Engineer: The target is ribosomal-protein-alanine N-acetyltransferase from Eubacteriales, possibly just one domain of it: MRRYTMKERRETETIFCNGCGKEIKIKDGVIREGLISVEKRWGYFSNKDNEVHRFDLCEECYDRMVSQFVIPVEKENEV

The starting design is an antibody Fv: VH: QVQLVQSGAEVKKPGASVKVSCKASGYTLTKYVIHWVRQAPGQGLEWMGEIFPLNGKTNYNEKFKSRVTMTRDTSTSTVYMELSSLRSEDTAVYYCAREEFFISMILWGQGTTVTVSS VL: DIQMTQSPSSLSASVGDRVTITCRASQGIFKLLAWYQQKPGKAPKLLIYSADKLQTGVPSRFSGSGSGTDFTFTISSLQPEDIATYYCQQHKYFRVTFGQGTKLEIK

The predicted pose of the binder on its target:
Amino acid sequence: MRRYTMKERRETETIFCNGCGKEIKIKDGVIREGLISVEKRWGYFSNKDNEVHRFDLCEECYDRMVSQFVIPVEKENEV
Amino acid sequence: QVQLVQSGAEVKKPGASVKVSCKASGYTLTKYVIHWVRQAPGQGLEWMGEIFPLNGKTNYNEKFKSRVTMTRDTSTSTVYMELSSLRSEDTAVYYCAREEFFISMILWGQGTTVTVSS
Amino acid sequence: DIQMTQSPSSLSASVGDRVTITCRASQGIFKLLAWYQQKPGKAPKLLIYSADKLQTGVPSRFSGSGSGTDFTFTISSLQPEDIATYYCQQHKYFRVTFGQGTKLEIK
């Protein structure tokens, strides 16, 4: 969940995890901790056609969500 | 059946430690966070902390942080709560409970009575 | 820490009455609140989650409402089996706290 201020344009001021409600650390407009952000535009073949859904999860909530998947997330080390 | 089964009642002297076990059966232990909640006689519910058995990460209530340790053994599908430097006010029923992804605690163990007396 | 203040501490009502219990958070918790029923010698039972969602298998006479800091739990028509202690519980930022409980008795 996000809250905004209106200056010359809309700016993200605060981000809350949709899972646990924790405030996400932002410093100088830069997110300072792990976060997954989702934006899904639902289309013609969905029961949610013309809807746009948005949410943010902190790393802890992400881990708790994916641990319950029947098929585990794929992991790959970049280094 | 899906259940959490806790170890039996304990009687301890002040200054000792207690380690309560909570065995998961009927589901995969590592999929869900486990909470520990205690209740002193005639008193309300008090959250002690949580453990994520997948990685062993814990979040403790600050009241207990210096005296509580939560651990897991994935090979036996068991989590543990150890409380050290026991006092008479630690006399309580201790519950483990499974968190359902942000819903809250649906599945509870039967409780373990810990009595701390001289 | 987020304090949860539950009111009243005890309540006596007749079968068929509407019963209302309130819970106030010391800071905003969105809808990160649950209600539990506990009968003597038993573990707590989850009734309401996300402030207003009824848990599976819970009778429809139970309901919850609220958001932010002020929350209400209602039993629309009190039944004899509803004698218990009721707790609210918040879980914002994985820091769980319970209200002190409301002991409900039948007159």

How does it sit on the target?

Analyst: All the structures and outcomes here are computed predictions, not measurements. Numbering runs sequentially along each chain. The heavy chain covers the target helix from Glu60 to Gln68, where heavy-chain Glu50 and Glu99 form salt bridges with target Arg64, and heavy-chain Val33, Phe52 and Phe101 pack around it. The light chain lies along the target loop around Cys20, with light-chain Phe30 reaching target Met1, Phe16 and Gly21, and light-chain Phe94 spanning loop and helix.

Engineer: What happens with heavy-chain Tyr32→Trp + light-chain Leu32→Trp?

Analyst: That variant is predicted to bind far worse than the start. Originally, the tyrosine rests against target Gln68 and the leucine against target Cys20. With two tryptophans there is no reliable placement of the antibody. Their bulk may be too much, but neither can be blamed alone.

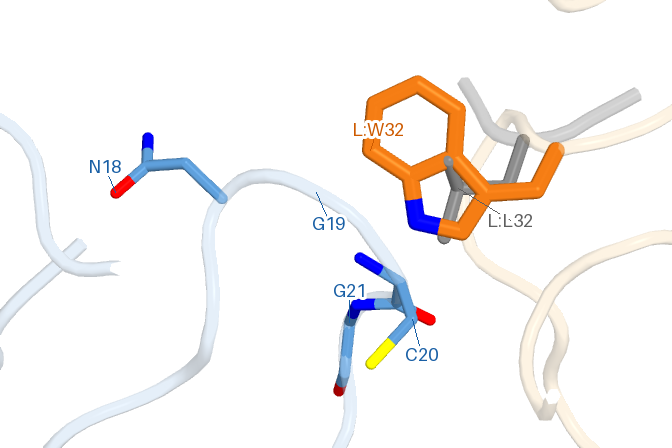
Light-chain Leu32→Trp beside target Asn18 to Gly21, with the old side chain gray, the new one orange and target residues blue. Here and below, any dashes link polar atoms that lie close in one sampled model; the text goes by what most predictions agree on, which may be fewer bonds.

Engineer: And light-chain Tyr93→Gly?

Analyst: It is predicted to bind better and becomes the parent, the design that substitutions now build on. Glycine gives up the ring's contact with target Lys22 but keeps the hydrogen bond to target Cys20, which runs between backbones and needs no side chain. Shedding the large ring may let the loop settle more comfortably.

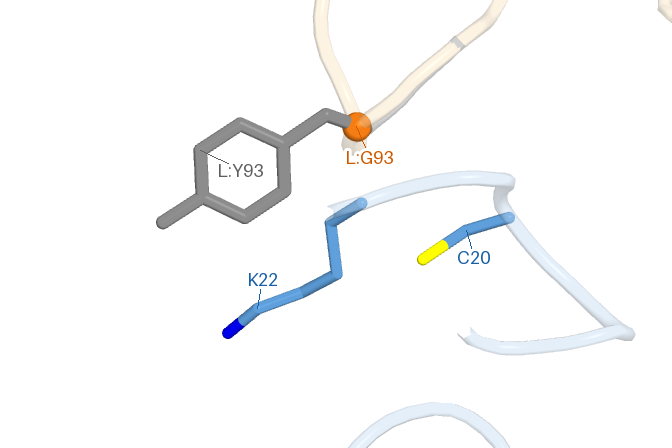
Light-chain Tyr93→Gly with target Cys20 and Lys22.

Engineer: What about heavy-chain Met105→Leu + light-chain Phe94→His?

Analyst: This variant is predicted to bind better, so both substitutions carry forward. Histidine still lies against target Cys20, Glu60, Cys61 and Arg64, and its ring nitrogens allow a new hydrogen bond to Arg64. It loses target Cys58, while heavy-chain Lys57 leaves Glu60. Heavy-chain position 105 has no consistent target contact before or after, which makes histidine the likelier cause, though its effect isn't isolated.

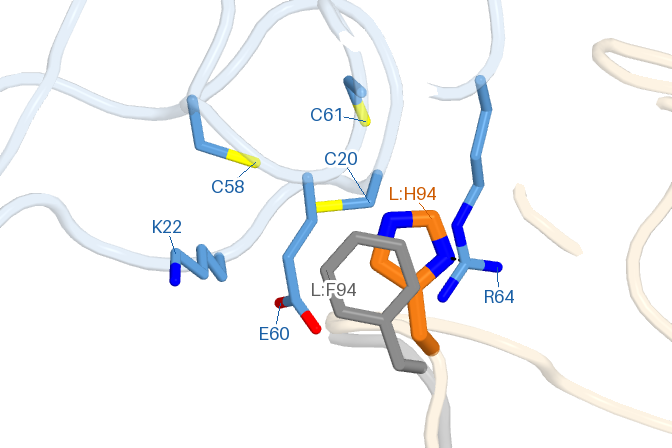
Light-chain Phe94→His among target Cys20, Glu60, Cys61 and Arg64.

Engineer: How does light-chain Phe30→Tyr + Leu32→Glu fare?

Analyst: It is predicted to bind far worse, and the parent stays. Tyrosine loses phenylalanine's hold on target Met1, Phe16 and Gly21. Glutamate still touches target Cys20, but puts a charge where a hydrocarbon was. Heavy-chain Phe52 also loses target Arg64. Added polarity may suit this patch poorly, with either substitution or both responsible.

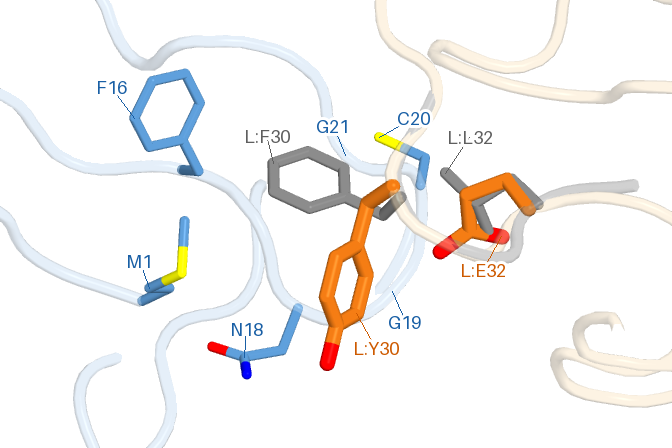
Light-chain Phe30→Tyr + Leu32→Glu near target Met1, Phe16, Cys20 and Gly21.

Engineer: What does heavy-chain Glu50→Tyr + Leu54→Phe do?

Analyst: With these, the antibody is predicted to bind better, and both join the parent. Glutamate paired with target Arg64 but sat near the equally negative target Glu60; neutral tyrosine hydrogen-bonds to Glu60 instead. Where leucine only grazed target Ser67, the broader phenylalanine covers Asp63, Val66 and Ser67. Heavy-chain Asn55 also gains a hydrogen bond to Asp63. Less repulsion and fuller packing could both contribute.

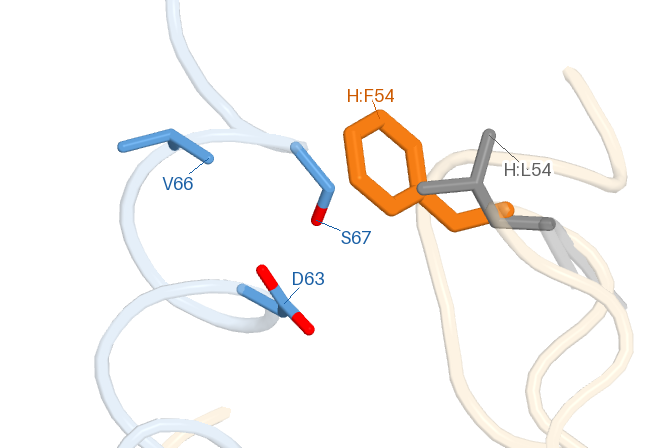
Heavy-chain Leu54→Phe beside target Asp63, Val66 and Ser67.

Engineer: And heavy-chain Phe54→Leu + light-chain His94→Trp?

Analyst: Predicted binding is about the same, so neither is kept. Leucine again just brushes target Ser67. Tryptophan sits against target Cys20 and Arg64, without histidine's hydrogen bond or its contact with target Cys61. Heavy-chain Tyr32 gains a hydrogen bond to target Gln68. Effects may offset each other, but neither replaced residue looks indispensable.

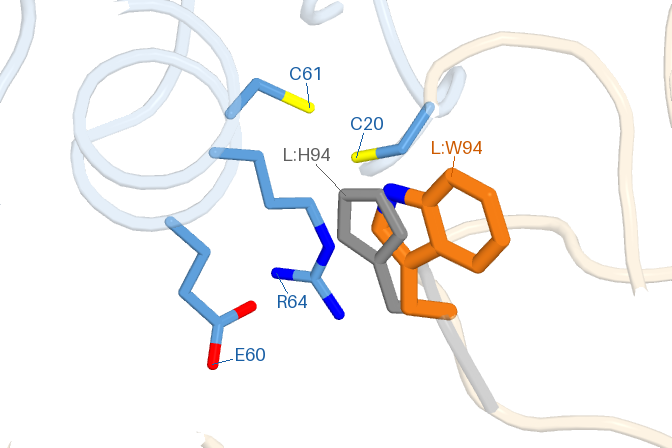
Light-chain His94→Trp with target Cys20, Glu60, Cys61 and Arg64.

Engineer: What about light-chain Phe30→Gly by itself?

Analyst: The variant is predicted to bind worse. Without a side chain, the position loses target Met1, Phe16 and Gly21. As this is a single substitution, the cost traces to removing phenylalanine, probably because its ring covers that largely nonpolar surface.

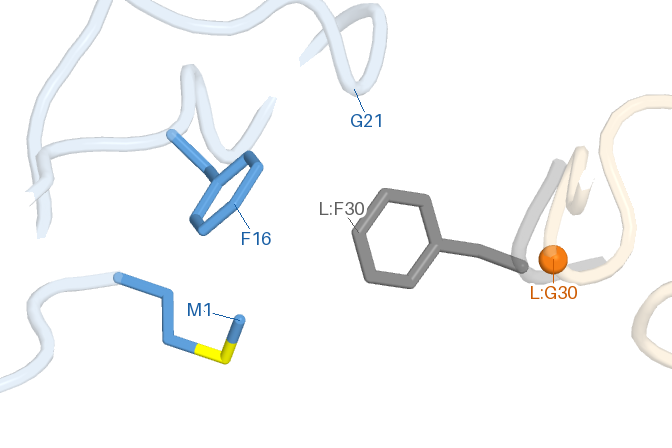
Light-chain Phe30→Gly facing target Met1, Phe16 and Gly21.

Engineer: How about heavy-chain Phe52→Trp + light-chain Phe30→Tyr?

Analyst: This one is predicted to bind worse than the parent. Tryptophan retains target Asp63 and Ser67 but loses Arg64, and neighbouring heavy-chain Phe54 comes off target Val66 and Ser67, perhaps displaced by the larger ring. Tyrosine keeps only target Gly21, losing Met1 and Phe16. Packing thins at both sites, so the blame can't be divided.

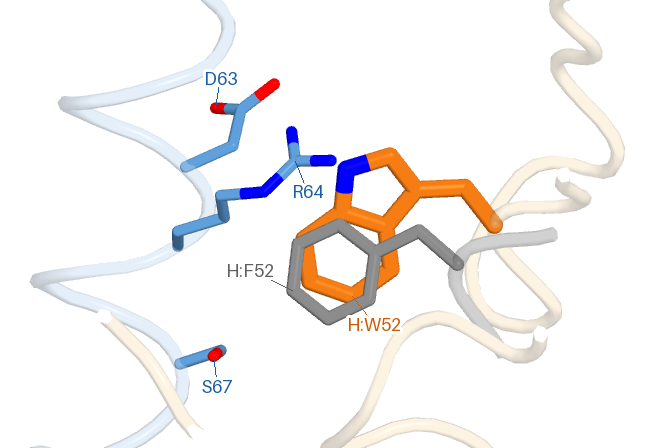
Heavy-chain Phe52→Trp alongside target Asp63, Arg64 and Ser67.

Engineer: What comes of heavy-chain Tyr50→Arg?

Analyst: It is predicted to bind far worse. The hydrogen bond to target Glu60 becomes a salt bridge, which sounds attractive. Along the helix, however, heavy-chain Lys31 loses its backbone hydrogen bond to target Ser67, heavy-chain Phe52 leaves that serine, and heavy-chain Tyr32 leaves target Gln68. A long, positive side chain near target Arg64 may disturb the wider fit.

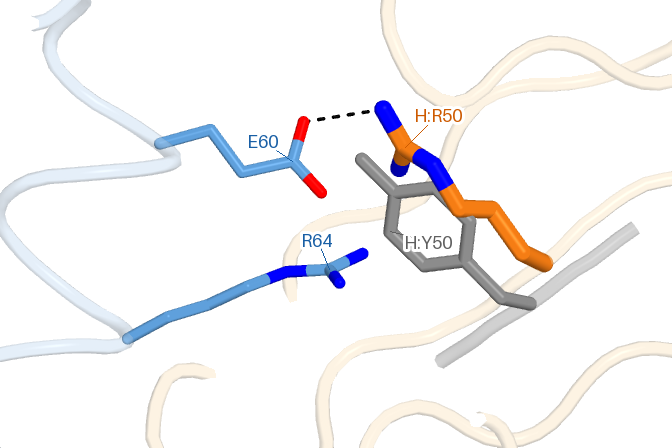
Heavy-chain Tyr50→Arg with target Glu60 and Arg64.

Engineer: And heavy-chain Phe102→Leu + light-chain Gly93→Val?

Analyst: The variant is predicted to bind about as well as the parent, which stays. Leucine meets target Gly19 just as phenylalanine did. Valine preserves the backbone hydrogen bond with target Cys20 and restores contact with target Lys22. Since tyrosine also touched Lys22 and glycine improved on it, that contact seems to be worth little.

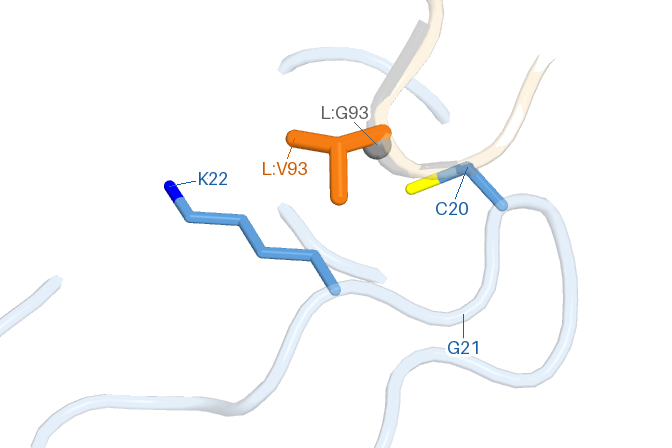
Light-chain Gly93→Val near target Cys20, Gly21 and Lys22.

Engineer: What happens with heavy-chain Lys31→His + Val33→Asp?

Analyst: Together they give a variant predicted to bind worse. Aspartate keeps valine's contact with target Arg64 and adds a salt bridge. Histidine, though, merely leans on target Gln68, whereas lysine made hydrogen bonds to Ser67 and Gln68. Those losses, or the cost of stripping water from aspartate, may outweigh the new charge pair.

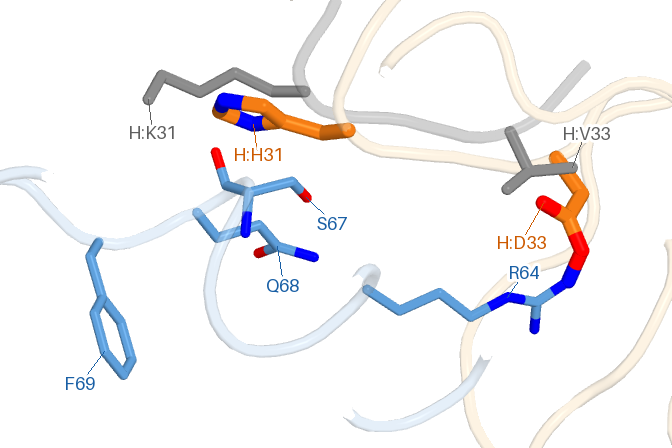
Heavy-chain Lys31→His + Val33→Asp beside target Arg64, Ser67, Gln68 and Phe69.

Engineer: What about heavy-chain Tyr50→Glu, back to the starting residue?

Analyst: The reversion is predicted to bind worse. Glutamate regains its salt bridge with target Arg64, but again sits close to negative target Glu60. Heavy-chain Phe54 loses target Val66, and heavy-chain Asn55 its bond to target Asp63. This isolates an advantage for tyrosine, plausibly because a neutral ring can lie near both target charges without repelling either.

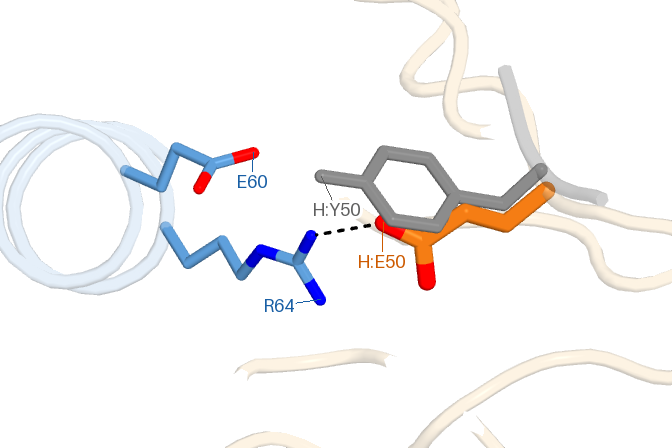
Heavy-chain Tyr50→Glu next to target Glu60 and Arg64.

Engineer: How does heavy-chain Tyr32→Gln + light-chain Leu32→Ile compare?

Analyst: Predicted binding is essentially unchanged, and the parent stands. Glutamine only skims target Gln68, where tyrosine packed, while isoleucine keeps leucine's contact with target Cys20. Heavy-chain Lys57 gains a salt bridge with target Glu59, and heavy-chain Tyr50 loses its hydrogen bond to target Glu60. Either these offset, or that bond isn't the whole of Tyr50's value.

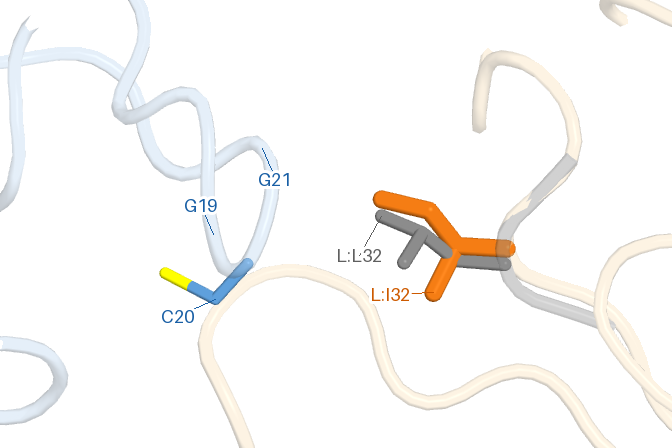
Light-chain Leu32→Ile beside target Gly19, Cys20 and Gly21.

Engineer: And light-chain Leu32→Arg + His91→Ile?

Analyst: That pairing is predicted to bind worse. Arginine rests on target Cys20 as leucine did, and light-chain position 91 scarcely reaches that cysteine with either residue. Heavy-chain Glu99 loses its packing against target Arg64. The local contacts don't explain the result, although a charge at light-chain position 32 may be unwelcome, as the glutamate variant also suggests.

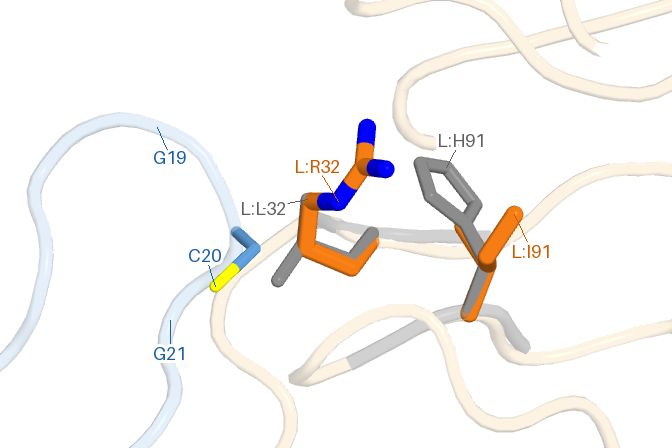
Light-chain Leu32→Arg + His91→Ile with target Gly19, Cys20 and Gly21.

Engineer: What does heavy-chain Tyr50→Val + light-chain Phe30→Leu give?

Analyst: A variant predicted to bind far worse. In the parent, the tyrosine bonds to target Glu60 and the phenylalanine covers target Met1, Phe16 and Gly21. With both rings replaced, the arrangement is too uncertain to read contacts from. Smaller aliphatic side chains may leave either site underfilled.

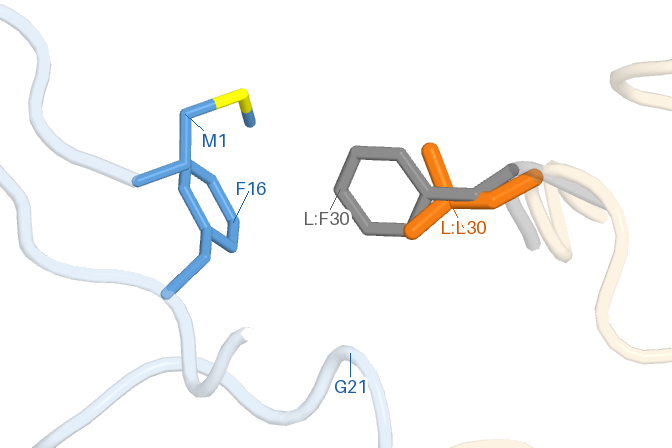
Light-chain Phe30→Leu near target Met1, Phe16 and Gly21.

Engineer: How about heavy-chain Tyr32→Lys?

Analyst: It is predicted to bind much like the parent and isn't adopted. Lysine trades the ring's packing against target Gln68 for a hydrogen bond, while heavy-chain Lys31 loses its backbone bond to the same glutamine. That looks like an even exchange at a polar site.

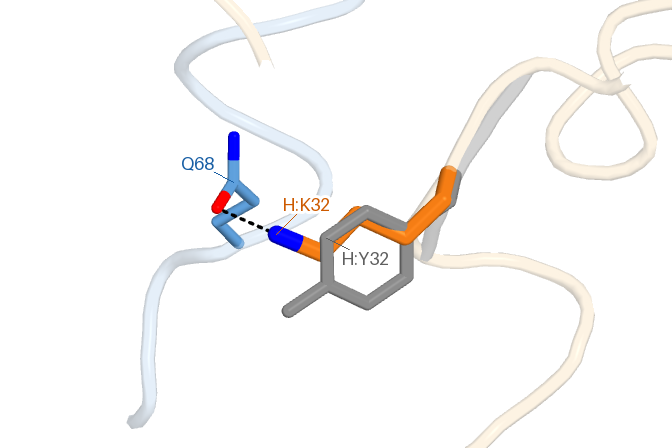
Heavy-chain Tyr32→Lys with target Gln68.

Engineer: And heavy-chain Tyr32→Leu + light-chain Leu32→Ile?

Analyst: Predicted binding holds level, leaving the parent in place. The new leucine takes over the contact with target Gln68, and isoleucine maintains the one with target Cys20. The heavy-chain site apparently needs no ring, and the light-chain site seems to accept a similarly sized hydrocarbon.

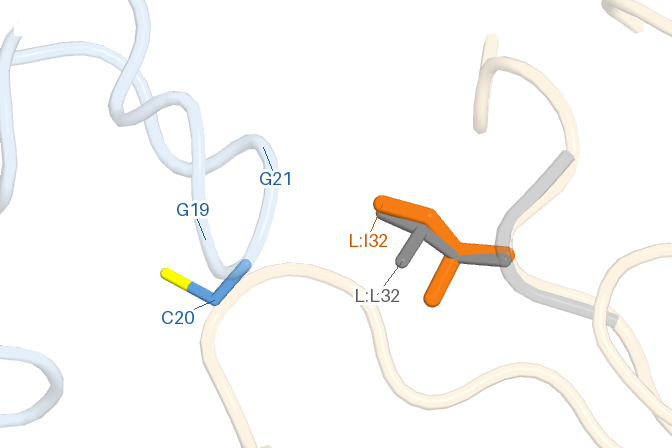
Light-chain Leu32→Ile alongside target Gly19, Cys20 and Gly21.

Engineer: What happens with heavy-chain Phe52→Arg?

Analyst: With arginine, the antibody is predicted to bind worse. Phenylalanine lay across target Asp63, Arg64 and Ser67. Arginine touches target Glu60 and forms a salt bridge with Asp63, but brings its positive charge close to Arg64. Heavy-chain Phe54 also loses target Val66 and Ser67. Repulsion and lost packing probably outweigh the bridge.

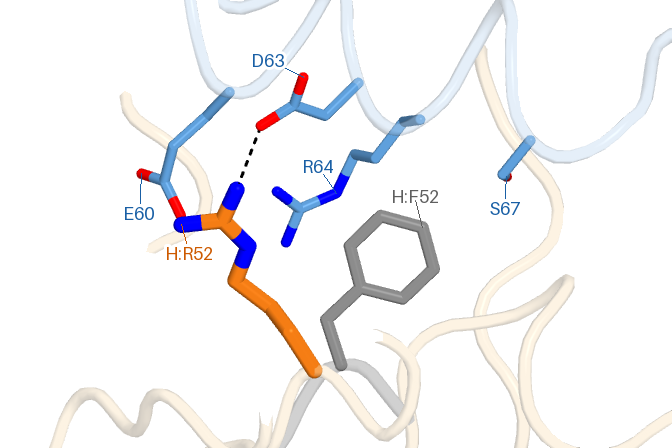
Heavy-chain Phe52→Arg among target Glu60, Asp63, Arg64 and Ser67.

Engineer: Which design comes out best overall?

Analyst: The one carrying heavy-chain Glu50→Tyr + Leu54→Phe + Met105→Leu and light-chain Tyr93→Gly + Phe94→His. It is predicted to bind far better than the start, with moderate confidence in the modelled interface. Its sequence is: VH: QVQLVQSGAEVKKPGASVKVSCKASGYTLTKYVIHWVRQAPGQGLEWMGYIFPFNGKTNYNEKFKSRVTMTRDTSTSTVYMELSSLRSEDTAVYYCAREEFFISLILWGQGTTVTVSS VL: DIQMTQSPSSLSASVGDRVTITCRASQGIFKLLAWYQQKPGKAPKLLIYSADKLQTGVPSRFSGSGSGTDFTFTISSLQPEDIATYYCQQHKGHRVTFGQGTKLEIK

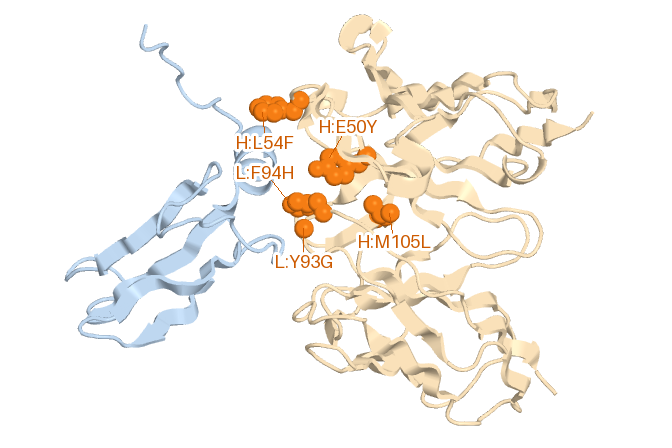
The whole final complex, with the target pale blue, the binder pale orange and side chains that differ from the start as orange spheres.

Engineer: So what does this target want from a binder?

Analyst: The predictions favor neutral rings against the target's charged helix: tyrosine at heavy-chain position 50 near Glu60, and phenylalanine at heavy-chain position 52 across Asp63, Arg64 and Ser67. Heavy-chain Glu99 supplies the charge partner for target Arg64, while heavy-chain Lys31 hydrogen-bonds to the helix's end.

On the light chain, they favor phenylalanine at position 30 over target Met1 and Phe16, leucine or isoleucine at 32, and a small residue at 93 that keeps the backbone bond to target Cys20. Light-chain His94 and heavy-chain Phe54 fit well but appear replaceable, and heavy-chain position 32 tolerates several chemistries.

They disfavor charge at heavy-chain position 50, arginine at heavy-chain 52, and removing the light-chain Phe30 ring. Paired substitutions also caution against tyrosine at light-chain 30, charge at light-chain 32, and tryptophan at position 32 of both chains. A new salt bridge to this helix is a poor predicted trade when it brings like charges together or disrupts the contacts around it.